The starting design is an antibody Fv modelled against a cold shock domain-containing protein from Gordonia.

Target sequence: MPSTVGTVRVWHSEDGWGVLDSEATPGGAWAHFSEVVGDGFRSLTPGQEVEFEYEERAVDEYPYRANNIRGR

Starting design: VH: QITLKESGPTLVKPTQTLTLTCTVSGFNVEFHDINWIRQPPGKALEWLGVIEFDGDKYYNAAFMSRLTITKDNSKNQVVLTMNNMDPVDTATYYCARSLMNRRSYALRYWGQGTLVTVSS VL: DIQMTQSPSSLSASVGDRVTITCKASQDISEFVAWYQQKPGKAPKLLIYDASTLRTGVPDRFSGSGYGTDFTFTISSLQPEDIATYFCQQGLEYPLTFGQGTKLEIK

A model of the two together, with the target as the first chain:
Amino acid sequence: MPSTVGTVRVWHSEDGWGVLDSEATPGGAWAHFSEVVGDGFRSLTPGQEVEFEYEERAVDEYPYRANNIRGR
Amino acid sequence: QITLKESGPTLVKPTQTLTLTCTVSGFNVEFHDINWIRQPPGKALEWLGVIEFDGDKYYNAAFMSRLTITKDNSKNQVVLTMNNMDPVDTATYYCARSLMNRRSYALRYWGQGTLVTVSS
Amino acid sequence: DIQMTQSPSSLSASVGDRVTITCKASQDISEFVAWYQQKPGKAPKLLIYDASTLRTGVPDRFSGSGYGTDFTFTISSLQPEDIATYFCQQGLEYPLTFGQGTKLEIK
């Protein structure tokens, strides 16, 4: 699965999901909190730099789904 | 717009099995935790159980022997089955979605509720 | 199971009054309490979680505080639309448990 570096567009902390932006994922990559690598409270912050794997698998209006998301 | 809707209202006879379906819209049940809660007339809320996004299930011990929660991600539905119903089980039944990626288990979105009456 | 004991059971207040409701947990639950509003015939509505965090869209006249076992819910200036039953819920562990509720009426 290919990987890229991008930023967090939005994180809906109450709902446990958000959208990541990168050049490799035009339109956005949908991200579930369970894909955030780490222990404890899995959350991201808008503007945070992330590395993530992606697949072309639409969720709602977002053409990509993010996997294995790591904060920088 | 996020909605949850319980099937019903339902009348059942004592000893019969209750089946309630929670149909959700505006989100995928695959990625969220769905709880069942009931409220007998004029009484406090009672938590029955939850099916979590990954399929793990937890039940209130008081109901565990007669309670099953399942889901069908393709239909965006969660189903409550409760065996051996008794008149004391008469209540409004709710499905509700938990907060996600939280340390606490608060219930953010609720269905409108469905009345279940258990009588002869 | 963690018991939640709420007080008072009912209260009557005037528009503009400061209203305070308390909830006590039978054991330490850190900040993991939620507060709900329920109007007759309607589903509960989450107002506050994690003791003091307002859910998005809830008016700022509602607030909460507390840690451990003792928790407080406050309406800073009561409005006519605030007539409802209010109750707390511990969110630390399953089974989730609820206070018995406080019925709020306007004089």
């Amino acid at each position: 699965m290919p990987s890229t570096v991008g930023t967090v567009r939005v994180w809906h902390s109450e709902d446990g999901w958000g959208v990541l932006d990168s050049e490799a994922t035009p339109g956005g990559a949908w991200a579930h909190f369970s894909e955030v690598v780490g222990d404890g409270f899995r959350s991201l912050t808008p503007g945070q730099e992330v590395e993530f794997e992606y697949e072309e698998r639409a969720v709602d209006e977002y053409p990509y789904r993010a996997n294995n998301i790591r904060g920088r | 717009q996020i909605t949850l809707k319980e099937s019903g209202p339902t009348l059942v006879k004592p000893t019969q099995t209750l089946t309630l379906t929670c149909t959700v819209s505006g989100f995928n049940v695959e990625f969220h935790d769905i709880n069942w809660i009931r409220q007998p007339p004029g009484k406090a809320l009672e938590w029955l159980g939850v099916i979590e996004f990954d399929g793990d299930k937890y039940y209130n011990a008081a109901f565990m022997s007669r309670l099953t929660i399942t889901k069908d991600n393709s239909k965006n539905q969660v189903v409550l089955t409760m065996n051996n119903m008794d008149p004391v089980d008469t209540a409004t039944y709710y499905c509700a979605r938990s907060l996600m990626n939280r340390r606490s288990y608060a219930l953010r979105y609720w269905g409108q509720g469905t009345l279940v009456t258990v009588s002869s | 199971d963690i018991q939640m004991t709420q007080s008072p059971s009912s209260l009557s207040a005037s528009v503009g009054d400061r209203v305070t409701i308390t909830c006590k947990a039978s054991q330490d639950i850190s900040e993991f309490v939620a507060w709900y509003q329920q109007k007759p015939g309607k589903a509960p509505k989450l107002l506050i979680y994690d003791a003091s965090t307002l859910r998005t869209g809830v008016p700022d006249r509602f607030s909460g505080s507390g840690y451990g076992t003792d928790f407080t819910f406050t309406i800073s200036s009561l409005q006519p639309e605030d007539i409802a039953t209010y109750f707390c819920q511990q969110g630390l562990e399953y089974p989730l448990t609820f206070g018995q509720g406080t019925k709020l009426e306007i004089k």

The prefixes H: and L: mark the binder's heavy and light chains, and residues without a prefix belong to the target. Numbering runs sequentially along each chain rather than following an antibody scheme. The structures and binding effects described here, however plausible, are computed predictions and have not been measured.

The heavy chain supplies most of the starting interface. In CDR-H1, H:Phe31 lies against target Trp30, His32 and Arg65 and makes a backbone hydrogen bond to His32, while H:His32 rests on Asp15. H:Phe53 of CDR-H2 covers target His32, Phe33 and Ser34. In CDR-H3, H:Arg97 and H:Arg108 form salt bridges with Asp15 and Glu14, respectively, and H:Leu99 leans on Glu14. H:Met100 pairs its backbone with that of Glu14 and contacts Asp15 and Phe33, while H:Asn101 and H:Arg103 meet Phe41. The light-chain framework adds L:Tyr49, which lies against Glu14 and hydrogen-bonds to it.

Each variant is compared with the parent sequence, meaning the best design up to that point.

## Variant 1: H:Glu30

Mutating H:Glu30 to Ser in CDR-H1 gives a variant that is inferior by the score. The glutamate lies at the edge of contact with target Arg57 and Arg65, and with serine the complex has no reliable pose. A negative charge near these arginines may help even without close contact.

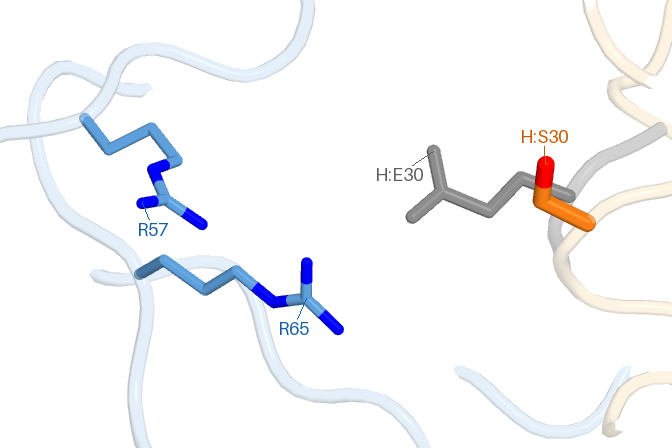
H:Glu30 to Ser beside target Arg57 and Arg65, with the old side chain in gray, the new one in orange and target residues in blue. The close-ups each come from a single predicted structure, whose polar contacts are dashed; the text counts only contacts that most of the models share.

## Variant 2: H:Asn101

In CDR-H3, H:Asn101 to Tyr is inferior by the score. Asparagine sits against target Phe41, whereas the tyrosine variant cannot be placed with confidence. Aromatic rings can stack, but this one may be too bulky for the position.

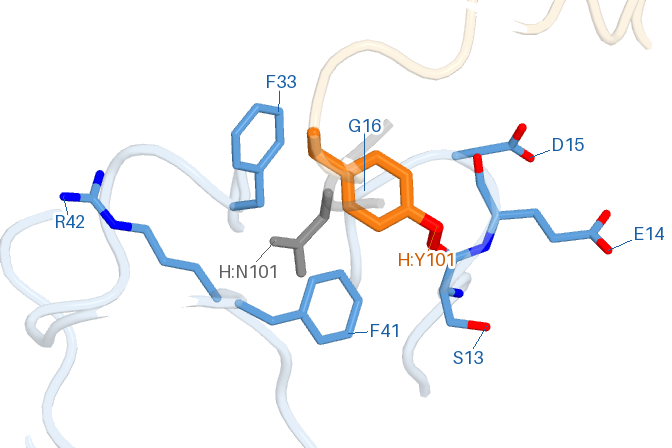
H:Asn101 to Tyr among target residues including Glu14, Phe33 and Phe41.

## Variant 3: H:Asn101

By the score, H:Asn101 to Leu is also inferior. Leucine is close in size to the asparagine that meets target Phe41, yet no dependable pose results. Bulk is therefore unlikely to be the whole explanation, and the loop may rely on backbone angles that asparagine adopts more readily.

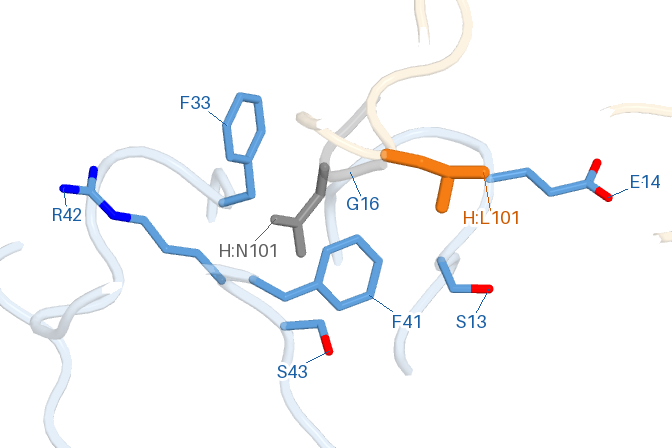
H:Asn101 to Leu near target Glu14, Phe33, Phe41 and Arg42.

## Variant 4: H:Leu99

Changing H:Leu99 to Lys in CDR-H3 proves inferior by the score. Leucine rests on target Glu14, and although lysine could in principle pair with that acid, its pose is uncertain. With H:Arg108 already bridging to Glu14, nonpolar contact may be worth more here than another positive charge.

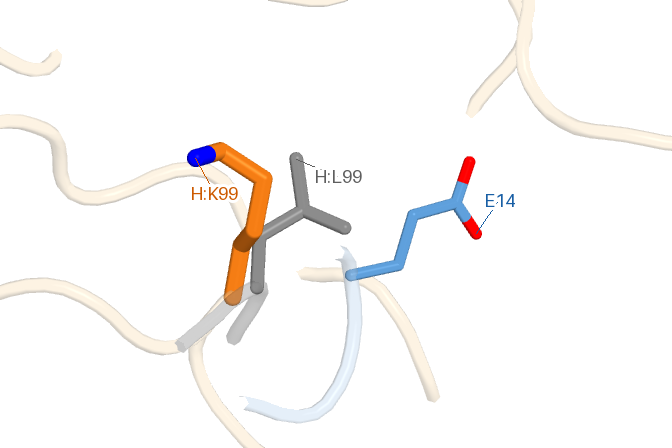
H:Leu99 to Lys next to target Glu14.

## Variant 5: H:Phe31

The CDR-H1 mutation H:Phe31 to Thr is inferior to the parent sequence by the score. Phenylalanine spans Trp30, His32 and Arg65 on the target's strands, and without it no convincing arrangement emerges. Short, branched threonine probably cannot cover this broad, partly aromatic surface.

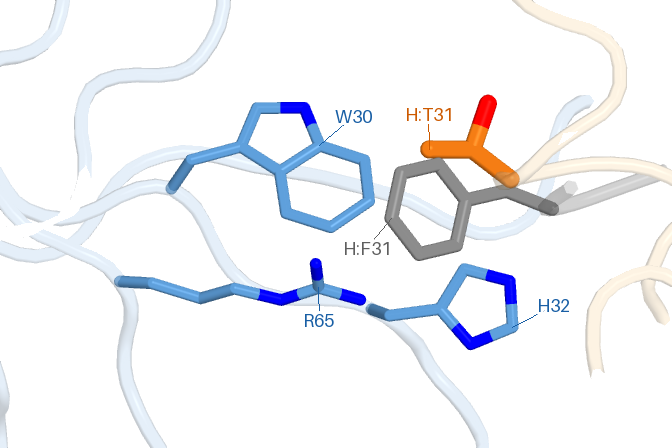
H:Phe31 to Thr with target Trp30, His32 and Arg65.

## Variant 6: L:Arg55

L:Arg55 to Ala, in CDR-L2, is about level with the parent sequence by the score and is not kept. Either residue only grazes target Glu14. Neighbouring L:Thr56 gains hydrogen bonds to Glu14, including through its backbone, but these bring no evident net benefit.

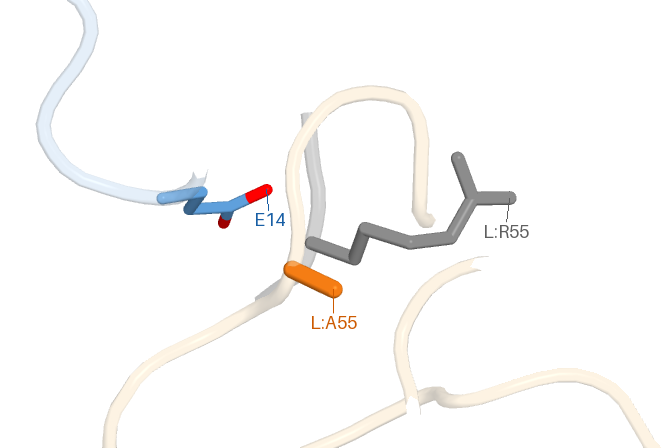
L:Arg55 to Ala beside target Glu14.

## Variant 7: H:Asn101

Mutation of H:Asn101 to Glu yields a design inferior by the score. No trustworthy pose shows what replaces the asparagine's contact with target Phe41. An acid may be unwelcome near Glu14 and Asp15, although the results with uncharged tyrosine and leucine suggest a wider constraint on loop shape.

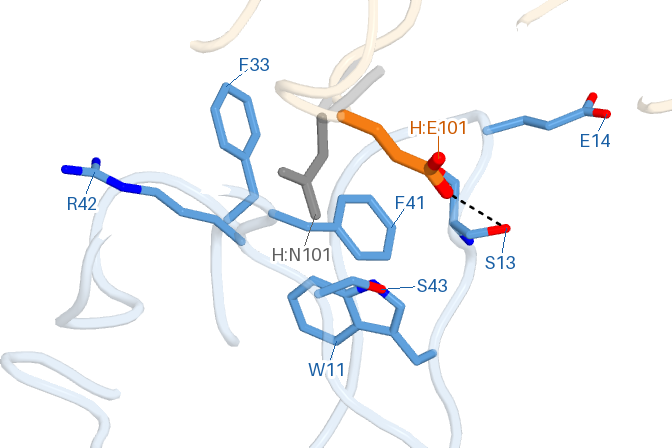
H:Asn101 to Glu amid target residues including Glu14, Phe41 and Arg42.

## Variant 8: H:Arg102

H:Arg102 to Gly, in CDR-H3, is superior by the score and gives the new parent sequence. The arginine has no stable partner on the target, and glycine only brushes Phe41. Nearby, H:Met100 gains a backbone-to-backbone hydrogen bond with Gly16, while H:Asn101 loses its close fit to Phe41. Removing the arginine plausibly lets the loop settle against the target's main chain.

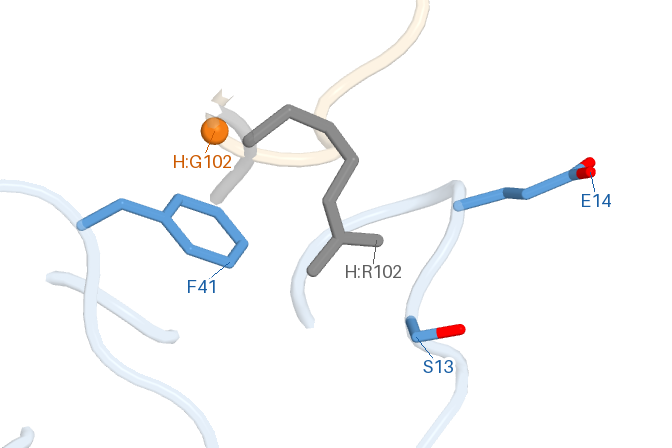
H:Arg102 to Gly with target Ser13, Glu14 and Phe41.

## Variant 9: H:Asn101

On this parent sequence, H:Asn101 to Gly is inferior by the score. Faint contacts with target Ser13, Glu14 and Phe41 give way to a faint contact with Phe33. H:Arg103 closes on Phe41, and hydrogen bonds form from H:Tyr109 to Asp15 and from the L:Thr56 backbone to Glu14. However, the bond between H:Met100 and Gly16 disappears. That loss, or the flexibility of adjacent glycines, may outweigh the gains in this background.

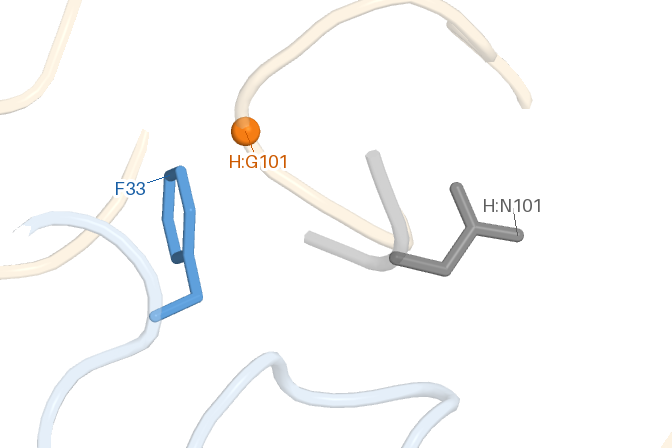
H:Asn101 to Gly near target Phe33, with the old binder laid onto the new pose.

## Variant 10: H:Glu30 and H:Gly102

Combining H:Glu30 to Tyr with H:Gly102 to Asp is far inferior by the score. In the parent sequence, H:Glu30 now forms salt bridges with target Arg57 and Arg65, and H:Gly102 skims Phe41. The variant has no well-defined pose. Losing the bridges and putting a charge beside an aromatic ring could both be costly, but their effects cannot be separated.

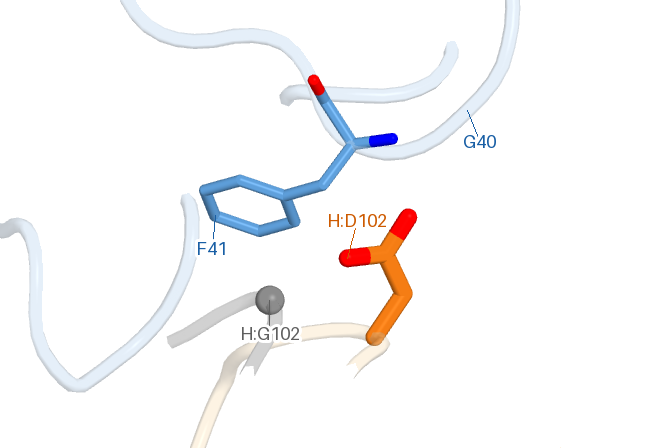
H:Gly102 to Asp near target Gly40 and Phe41, with the variant laid onto the earlier design's pose.

## Variant 11: L:Arg55

With H:Gly102 in place, L:Arg55 to Ala is inferior by the score. The arginine has no lasting target contact, and alanine just reaches Glu14. L:Thr56 again gains hydrogen bonds to Glu14, and H:Arg103 settles on Phe41. These contacts do not explain the decline.

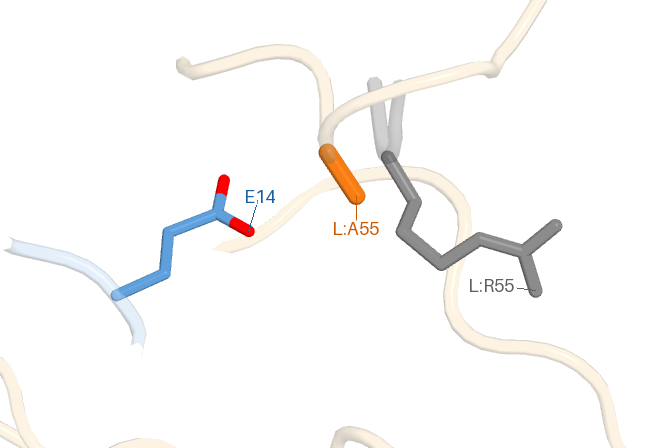
L:Arg55 to Ala shown with target Glu14.

## Variant 12: H:Gly102

By the score, H:Gly102 to Leu is inferior to the parent sequence. Like glycine, leucine makes only glancing contact with target Phe41, and the backbone bond between H:Met100 and Gly16 is lost. In this loop, the larger residue seems to disturb main-chain pairing without adding useful packing.

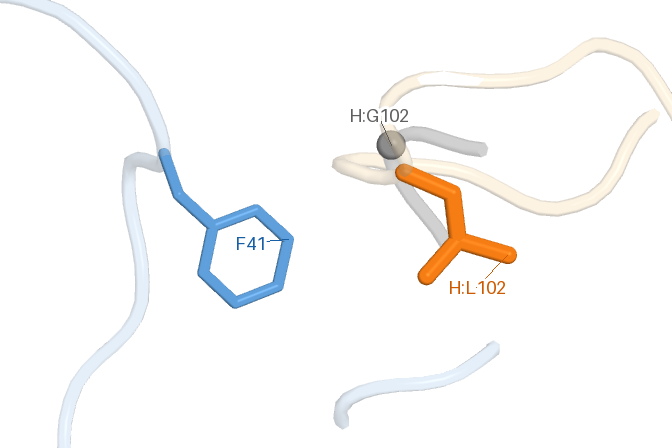
H:Gly102 to Leu beside target Phe41.

## Variant 13: H:His32 and H:Asn101

Together, H:His32 to Phe and H:Asn101 to Gly are superior by the score, and both are carried forward. In CDR-H1, phenylalanine keeps the histidine's contact with target Asp15 and also reaches Trp17. H:Gly101 exchanges the asparagine's marginal contacts for a main-chain hydrogen bond with the backbone of Arg42, while H:Met100 loses its bond to Gly16.

Variant 9 carries the glycine alone on the same parent sequence, so phenylalanine makes the difference when H:Gly101 is present, perhaps through aromatic packing with Trp17. Whether it would help without the glycine is untested.

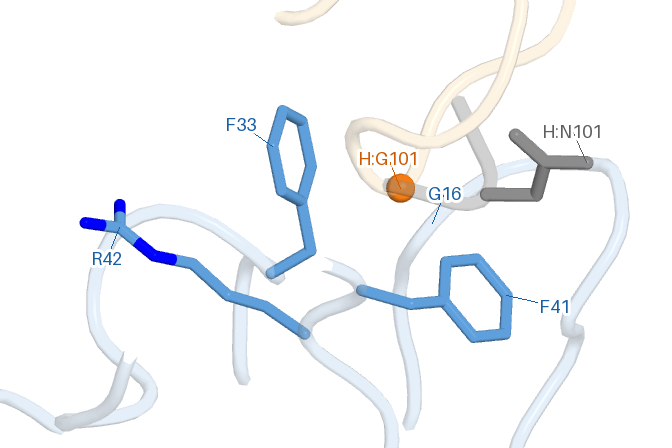
H:Asn101 to Gly with target Gly16, Phe33, Phe41 and Arg42, the old binder laid onto the new pose.

## Variant 14: H:Phe53 and H:Leu99

The variant carrying H:Phe53 to Trp and H:Leu99 to Tyr is far inferior by the score. Tryptophan retains contact with target His32 and Ser34 but loses Phe33. Tyrosine stays on Glu14, contacts Ser13 and hydrogen-bonds to the Ser13 backbone. H:Arg108 also gains packing with Glu14 and a salt bridge with Asp15. A poorer fit at Phe33 may matter, but the contacts do not readily explain so large a drop, and neither mutation is tested alone.

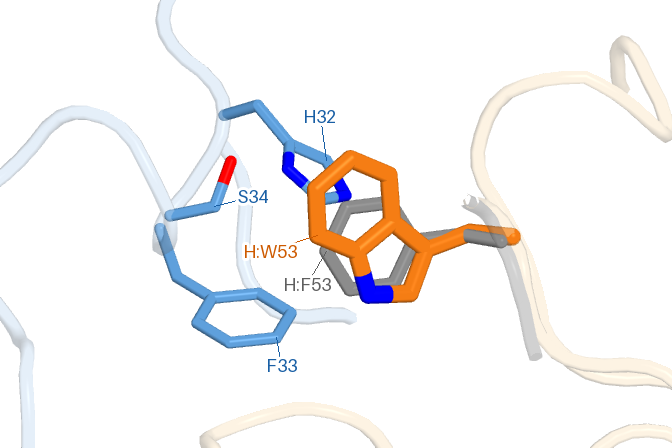
H:Phe53 to Trp with target His32, Phe33 and Ser34.

## Variant 15: H:Glu30 and L:Thr56

Pairing H:Glu30 to Pro with L:Thr56 to Tyr gives a design inferior by the score. Proline gives up the salt bridge to target Arg57 and finds no regular contact in its place. In CDR-L2, tyrosine makes a backbone hydrogen bond to Glu14, which threonine only grazes. A cost from losing the acid would agree with variants 1 and 10, though either mutation could contribute.

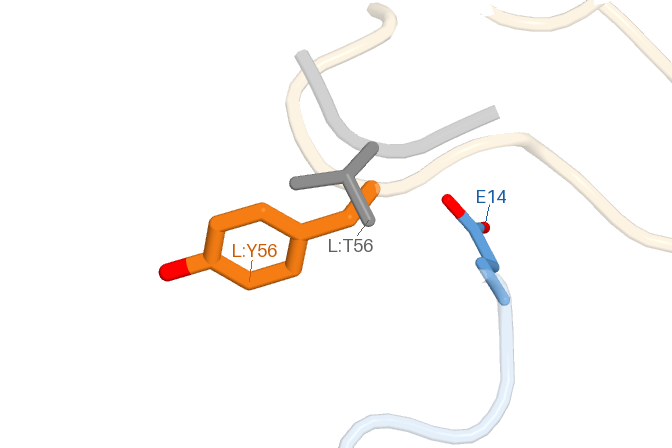
L:Thr56 to Tyr near target Glu14.

## Variant 16: L:Thr56

L:Thr56 to Lys leaves the score essentially unchanged, and the parent sequence stands. Both residues remain at the fringe of target Glu14, and lysine forms no salt bridge. An opposite charge that is merely nearby appears to add little here.

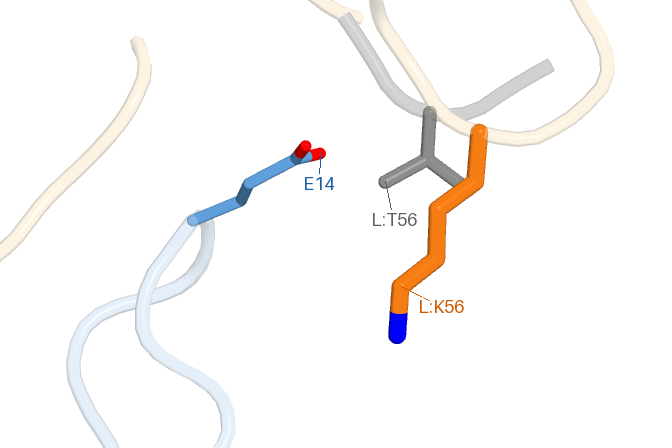
L:Thr56 to Lys alongside target Glu14.

## Variant 17: H:Phe53

In CDR-H2, H:Phe53 to Leu is far inferior by the score. The phenyl ring covers target His32 and the helical residues Phe33 and Ser34, whereas the leucine variant cannot be reliably positioned. Hydrophobicity alone seems insufficient, and the ring's flat shape and reach probably matter.

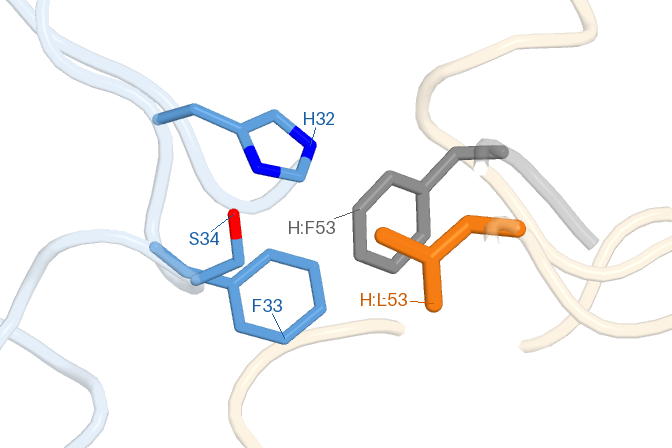
H:Phe53 to Leu with target His32, Phe33 and Ser34.

## Variant 18: H:Gly102

With H:Phe32 and H:Gly101 present, H:Gly102 to Leu is superior by the score and is kept. Leucine now packs against target Phe41, which glycine scarcely reaches. H:Met100 regains its backbone bond with Gly16, although H:Arg108 loses its salt bridge to Glu14. The same mutation is inferior in variant 12, so its value depends on the intervening changes. Plausibly, H:Gly101 now supplies the flexibility that lets the loop both pair with the target's backbone and reach Phe41.

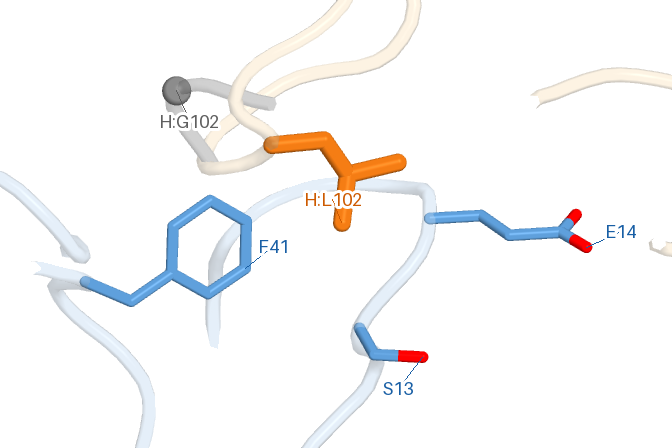
H:Gly102 to Leu with target Ser13, Glu14 and Phe41, the old binder laid onto the new pose.

## The best-ranked design

Variant 18 ranks highest. It is far superior to the starting design by the score, and its interface is predicted with confidence. It differs from the start by H:His32 to Phe, H:Asn101 to Gly and H:Arg102 to Leu.

Its sequence: VH: QITLKESGPTLVKPTQTLTLTCTVSGFNVEFFDINWIRQPPGKALEWLGVIEFDGDKYYNAAFMSRLTITKDNSKNQVVLTMNNMDPVDTATYYCARSLMGLRSYALRYWGQGTLVTVSS VL: DIQMTQSPSSLSASVGDRVTITCKASQDISEFVAWYQQKPGKAPKLLIYDASTLRTGVPDRFSGSGYGTDFTFTISSLQPEDIATYFCQQGLEYPLTFGQGTKLEIK

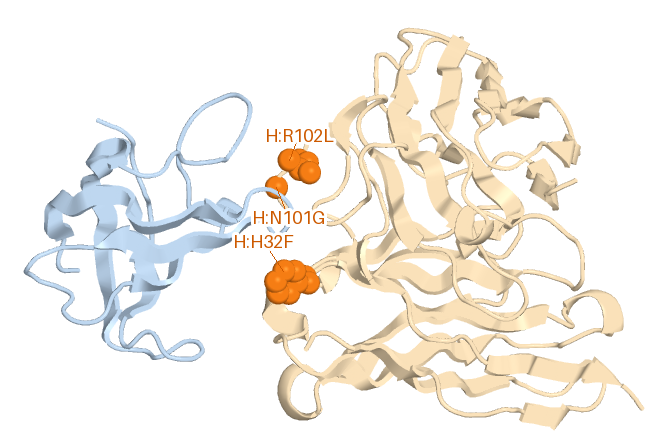
The whole complex, with the target in pale blue, the binder in pale orange and the side chains that differ from the start as orange spheres.

## What the target wants from a binder

The predictions favor aromatic rings on the target's aromatic surface: H:Phe31 against Trp30, His32 and Arg65, H:Phe32 against Trp17 and Asp15, and H:Phe53 across His32, Phe33 and Ser34. Complementary charges accompany them, with H:Glu30 facing Arg57 and H:Arg97 facing Asp15. H:Leu99 and L:Tyr49 hold Glu14, while H:Met100 pairs with the backbone of Glu14 and Gly16. At Phe41, the favored arrangement is nonpolar H:Leu102 next to flexible H:Gly101, with further packing from H:Arg103. The glycine and leucine are favored only in designs that also carry H:Phe32. The roles of H:Arg97, H:Met100, H:Arg103 and L:Tyr49 rest on modelled contacts alone, since none is varied.

The predictions disfavor removing the acid of H:Glu30 or the rings of H:Phe31 and H:Phe53, replacing H:Leu99 with lysine, and enlarging H:Phe53 and H:Leu99 together. They also disfavor tyrosine, leucine or glutamate in place of H:Asn101, and the mutations tried at L:Arg55 and L:Thr56 bring no gain. CDR-H3 mutations are best judged in combination, because the same side chain can lower or raise predicted binding depending on the residues around it.